# Mutating a minibinder against a Fagales GDSL esterase/lipase

The starting design was an 88-residue minibinder modelled against a GDSL esterase/lipase from Fagales.

Target sequence: MNPDLSLSESDRLFQRIRLFHDLNIALQELIELGAVTLMVPGNLPIGCIPAYLTSYETADTDQYDPETGCLNWLNKFSEYHNDQLQKELSRIQALHPHTNIIYADFYNSSMRFYRNPSQYGFTGGALTACCGGGGPYNFNTSATCGDPSVSVCDDPSKYVSWDGVHLTEAAYRWITNGLLEGPYTIPQISISCVSQDA

Starting design: MKKKKSKFRFRFGDVDDDDTYVLYVTLSRDDDDDDEDLEEFADAFKKAFKKLLKRAKKKKNKNWIVIVFPFIDFDGDLIFVLVLIRKP

Predicted complex (target, then binder):
Amino acid sequence: MNPDLSLSESDRLFQRIRLFHDLNIALQELIELGAVTLMVPGNLPIGCIPAYLTSYETADTDQYDPETGCLNWLNKFSEYHNDQLQKELSRIQALHPHTNIIYADFYNSSMRFYRNPSQYGFTGGALTACCGGGGPYNFNTSATCGDPSVSVCDDPSKYVSWDGVHLTEAAYRWITNGLLEGPYTIPQISISCVSQDA
Amino acid sequence: MKKKKSKFRFRFGDVDDDDTYVLYVTLSRDDDDDDEDLEEFADAFKKAFKKLLKRAKKKKNKNWIVIVFPFIDFDGDLIFVLVLIRKP
Repeated sequence: MNPDLSLSESDRLFQRIRLFHDLNIALQELIELGAVTLMVPGNLPIGCIPAYLTSYETADTDQYDPETGCLNWLNKFSEYHNDQLQKELSRIQALHPHTNIIYADFYNSSMRFYRNPSQYGFTGGALTACCGGGGPYNFNTSATCGDPSVSVCDDPSKYVSWDGVHLTEAAYRWITNGLLEGPYTIPQISISCVSQDA
Repeated sequence: MKKKKSKFRFRFGDVDDDDTYVLYVTLSRDDDDDDEDLEEFADAFKKAFKKLLKRAKKKKNKNWIVIVFPFIDFDGDLIFVLVLIRKP
């Protein structure tokens, strides 16, 4: 676990400015090399991620969304990031009118299963990692997934979180379903080569 | 801290699919960006992506969907995960 999880708000703002600056460069290089369609996902609701829930655990129950159990201020941080990202993508789109630049709304697509995990088959829970070293979210900086002493759950498809940082394949499939069938892209798209009609 | 040690690491992902290719781009820097750092990143990124296209055994059809996942990892590194998917 990197101490950067304890970054101050100003450090996180600085990192985000660098990210969007470097993202702009990467997208322009991809377009110059012939990319026609670019899809750029937004941040997940990081207040729902076991690593963040563990690192910022608090007795102040007002900090948590009573519906999901996620940390409100961290999800507001993700929303701000996603708002800024969309502004950057709009600016880049205006400079490259012949390239399809698509914002993939991972936040709202995934929030469906954070709100209603059982409905999406996540009977192991939305906030608990399949692979982890203990604690209320099964994420422990002293015993991370991949360590010899750390166990893996019986069925990863019943969990949203794989290791407390990354999502399971099942969670990504639900996110992708929301992108392909709508409405969780801007602009809305149908990727006909991999899905039925939107 | 203004210690310049730009590190651009590029790693190809292992995907058992002829139509999907993955490139991980890691930017591990303590320094502020400046024009020299930006051109160095742009050149390195261009080289890495050209290698990705070469691995994809590019065909006459160039309709690629490129997914770019920008985020900051737990170590504070800037990450771009690129997923190249060839349309039929």

The binder's first helix lay along the target helix carrying H21, I25, E29 and L33. Its third strand paired with the target strand at T37 and M39 through backbone hydrogen bonds, while its fourth rested against target residues including L19 and L23. All structures and binding changes described here came from computer prediction rather than experiment.

## F71Y+D75I

Binder F71, in the third strand, grazed target L19 and N43, while loop residue D75 had no lasting contact. The mutant scored below the starting baseline and was dropped. Y71 brushed target N43 and Y52, and I75 found no partner, so the contacts did not explain the decline.

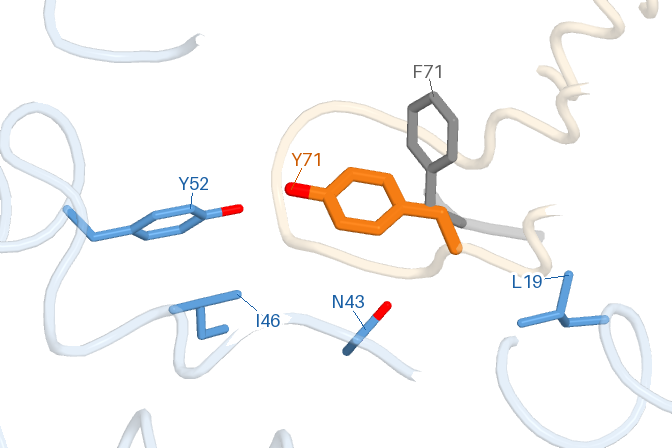
F71Y near target L19, N43, I46 and Y52, with the old side chain gray, the new one orange and target residues blue. In every panel, a dashed line is a polar contact in that particular model; the description keeps to bonds found in a majority of the models.

## F74E

From a binder loop, F74 leaned on target L5, A51, Y52 and V165. Predicted affinity was essentially unchanged with glutamate, and the baseline stayed. E74 held none of those contacts, suggesting that this patch contributed little.

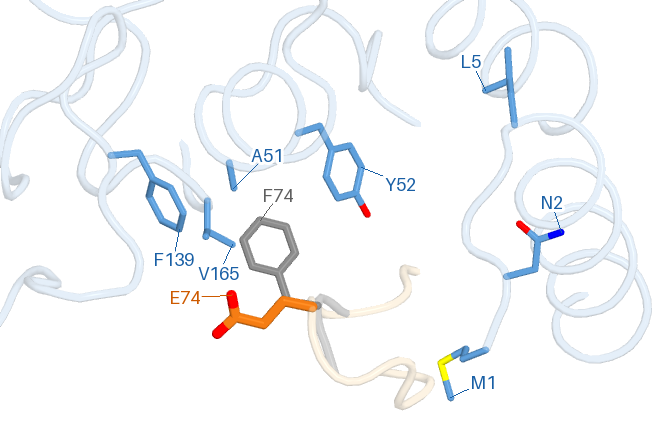
F74E with target M1, N2, L5, A51, Y52, F139 and V165.

## V66R+P70H

In the binder's third strand, V66 touched target L30 and L38 and shared backbone hydrogen bonds with T37 and M39. P70 nestled against target L19, L23 and V40. The pair was predicted to diminish binding sharply and was discarded. The mutant could not be placed reliably, perhaps because these hydrophobic sites had no room for larger, polar side chains.

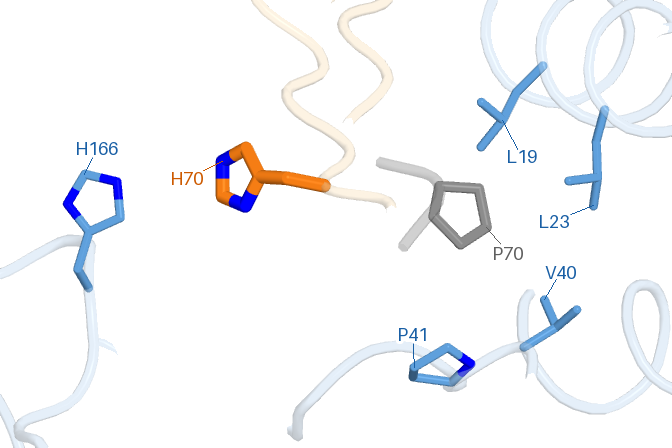
P70H, overlaid on the earlier design's pose, with target L19, L23, V40, P41 and H166.

## F41N

F41, on the binder's first helix, lay against target D22 and I25. With asparagine, predicted affinity decreased, so phenylalanine was retained. N41 made no consistent contact, the binder shifted, and its F45 left target E29. The large ring probably helped seat the helix.

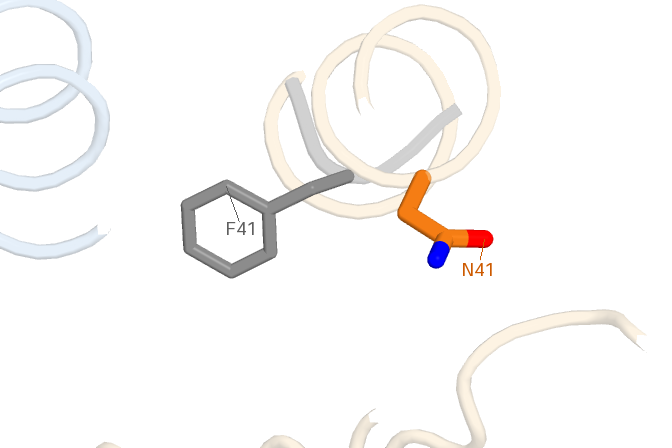
F41N, with the previous binder overlaid on the new pose.

## L38E

On the same binder helix, L38 touched target H21 and I25. The mutant was expected to be a stronger binder and became the baseline. E38 kept both contacts and added a hydrogen bond to H21, while binder F41 reached target A26. Glutamate likely suited the site because its carbon stem preserved packing while its carboxylate engaged the histidine.

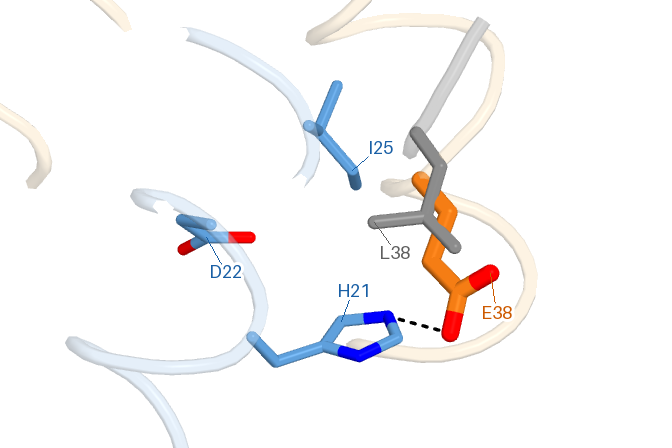
L38E beside target H21, D22 and I25.

## F45Y

Farther along the binder helix, F45 sat against target A26, E29 and L30. Tyrosine scored far below the L38E baseline and was rejected. Y45 touched the same residues, leaving the loss unexplained by contacts alone. One possibility was the cost of burying a hydroxyl without a hydrogen-bond partner.

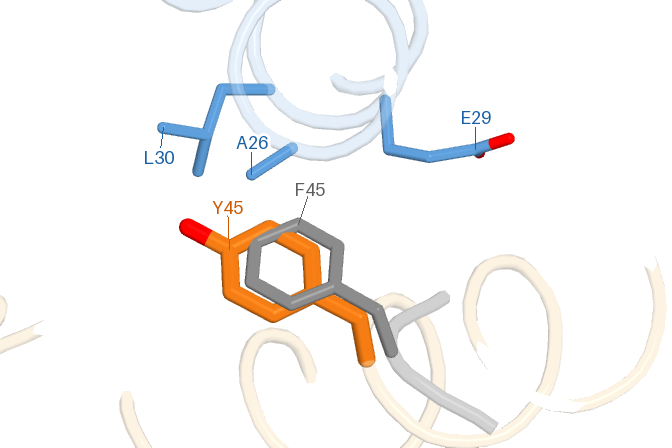
F45Y beside target A26, E29 and L30.

## R29W+I65H

Binder loop residue R29 had no persistent contact in this baseline, and third-strand I65 touched target T37. Together the mutations were predicted to diminish binding, and neither was kept. W29 found no partner, while H65 stayed against T37 and hydrogen-bonded to it. Binder F41 and K46 lost contact with target A26 and L33, respectively, which may have outweighed the new bond.

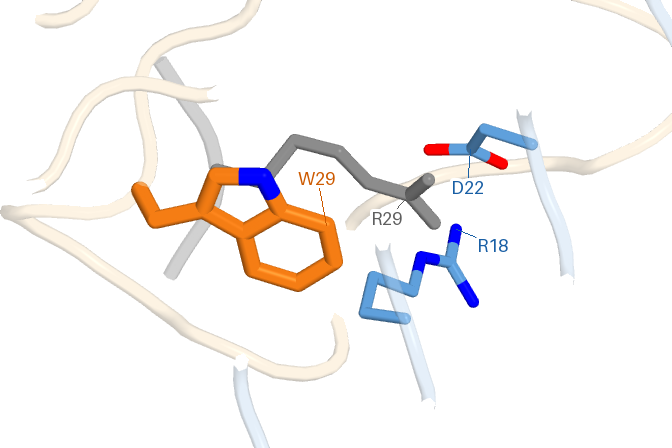
R29W with target R18 and D22.

## A42L+F74W

The binder's helical A42 met target E29, and its loop residue F74 touched target A51 and Y52. This bulkier mutant scored below the baseline and was set aside. L42 additionally reached target I25, and W74 kept the loop's contacts. However, binder F41 lost target D22 and A26, and P70 lost target L19, hinting that added bulk disturbed existing packing.

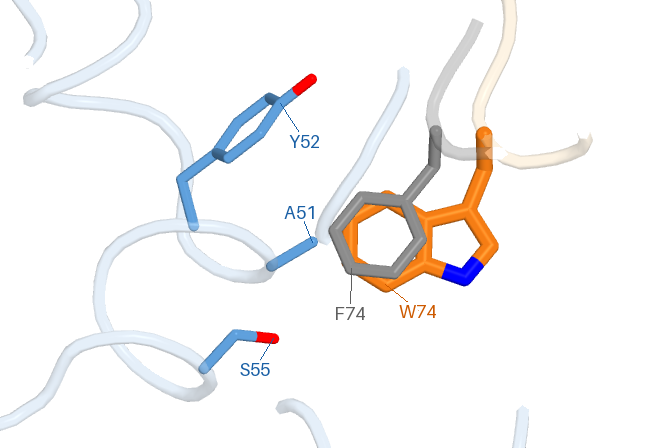
F74W with target A51, Y52 and S55.

## F41Q+F45I

On the binder helix, F41 covered target D22, I25 and A26, and F45 covered target A26, E29 and L30. Predicted affinity decreased steeply, so both rings stayed. Q41 only skimmed D22 and I25, I45 lost E29, and the fourth strand's contacts rearranged. Reduced aromatic packing was a plausible cause, though each mutation's share was unknown.

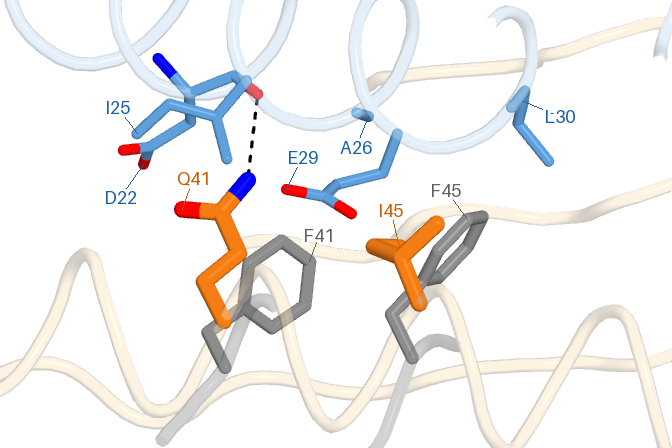
F41Q+F45I with target D22, I25, A26, E29 and L30, the previous binder overlaid on the new pose.

## I67N

I67, in the binder's third strand, rested on target M39 and P41. The asparagine mutant was expected to be a much weaker binder and was dropped. N67 retained only P41, and the binder moved, breaking E38's hydrogen bond to target H21. Isoleucine's hydrophobic contact may have anchored the whole pose.

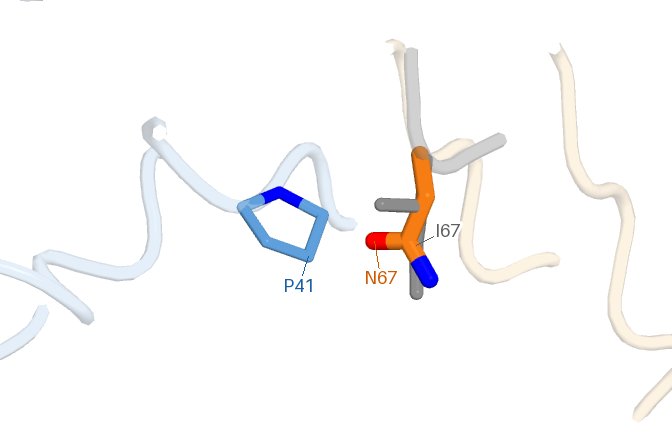
I67N near target P41, with the previous binder overlaid on the new pose.

## D73I

Binder D73, at the end of the third strand, had no stable contact with the target. Isoleucine there scored far below the baseline and was not adopted. I73 grazed target Y52, while binder I72 and F80 lost target Q15 and L23, respectively. The effect was probably indirect, with the branched hydrophobic side chain perhaps reshaping the adjoining loop.

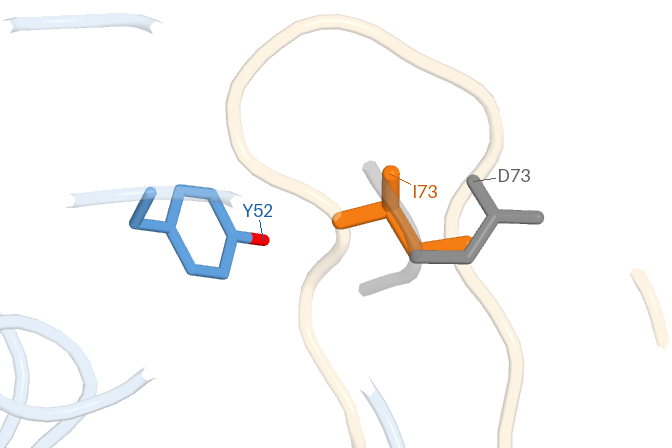
D73I near target Y52.

## D73S

The same noncontacting binder aspartate was next replaced by serine. This mutant scored level with the baseline, which remained in place. S73 likewise had no lasting target contact. Taken with D73I, this suggested that a small polar side chain sufficed and that the charge was dispensable.

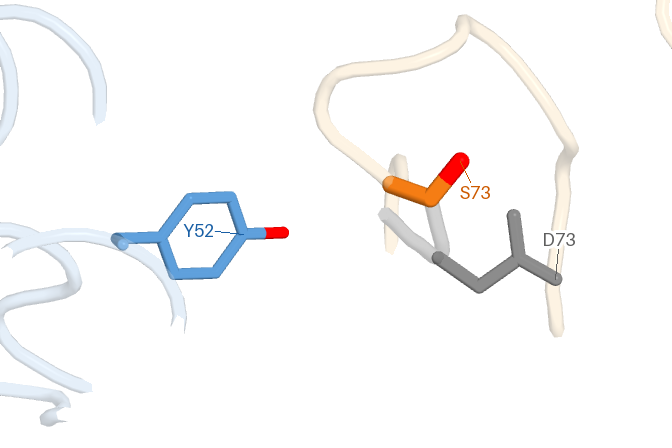
D73S near target Y52.

## I67E

Glutamate replaced binder I67, which had rested on target M39 and P41. A large decrease in predicted affinity followed, and isoleucine stayed. E67 made only glancing contact with either residue, and binder P70 lost target L23. As with asparagine, a polar group seemed poorly matched to this nonpolar patch.

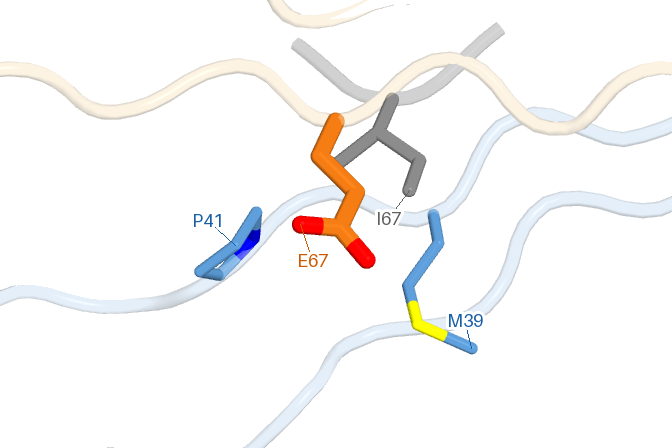
I67E with target M39 and P41.

## F71Y+L78R

Binder F71 lightly touched target L19 and N43, while L78, in the fourth strand, lay against target R18 and L19. The pair was predicted to boost binding and joined L38E in the baseline.

R78 kept leucine's contacts, hydrogen-bonded to target Q15 and formed a salt bridge with target D22, apparently offsetting the like charge of nearby R18. Y71 only brushed target L19, N43 and H81. Arginine's new bonds offered a plausible explanation, but neither mutation was tested alone, so the gain belonged to the pair.

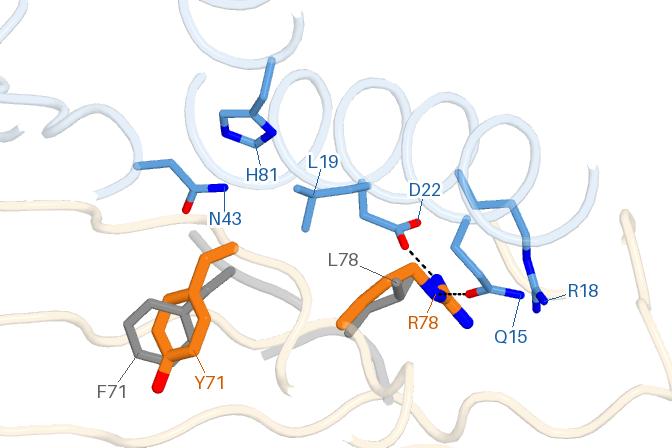
F71Y+L78R with target Q15, R18, L19, D22, N43 and H81.

## W64Y+L82V

The binder's third-strand W64 skimmed target T37, and its fourth-strand L82 touched target L30. Predicted affinity held about steady, and the baseline was retained. Y64 hydrogen-bonded to the backbone of target L33 and lay against A35. V82 lost target L30, while binder V66 gained it, so gains and losses may have cancelled.

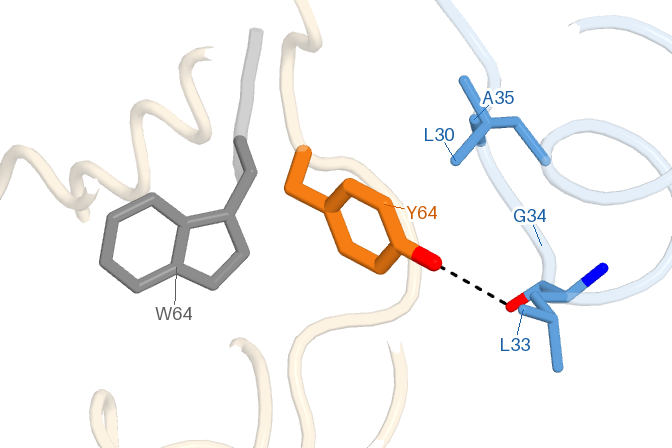
W64Y with target L30, L33, G34 and A35.

## The final design and what the target wants

The best design carried L38E+F71Y+L78R and was expected to be a much stronger binder than the start, with a confidently modelled interface.

Final sequence: MKKKKSKFRFRFGDVDDDDTYVLYVTLSRDDDDDDEDEEEFADAFKKAFKKLLKRAKKKKNKNWIVIVFPYIDFDGDRIFVLVLIRKP

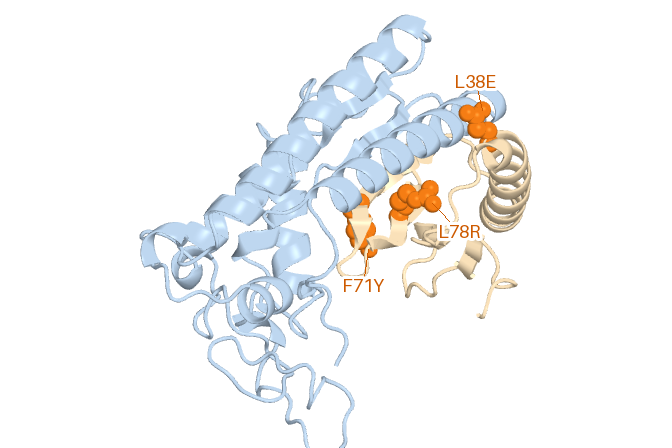
The final complex, with the target pale blue, the binder pale orange and side chains changed from the start as orange spheres.

The predictions favored a hydrophobic core on the binder: phenylalanines at 41 and 45 against the target helix, and isoleucine at 67 over target M39 and P41. They also favored keeping V66 and P70 along the paired strand, although these were only changed together. Around that core, they favored long charged side chains that preserved packing while adding polar bonds: E38 toward target H21 and, in combination with Y71, R78 toward target Q15 and D22.

Binder position 73 accepted aspartate or serine, and 74 did not need its ring. The changes to avoid, according to the predictions, were polar replacements at 41 or 67, tyrosine at 45, isoleucine at 73 and the pair V66R+P70H.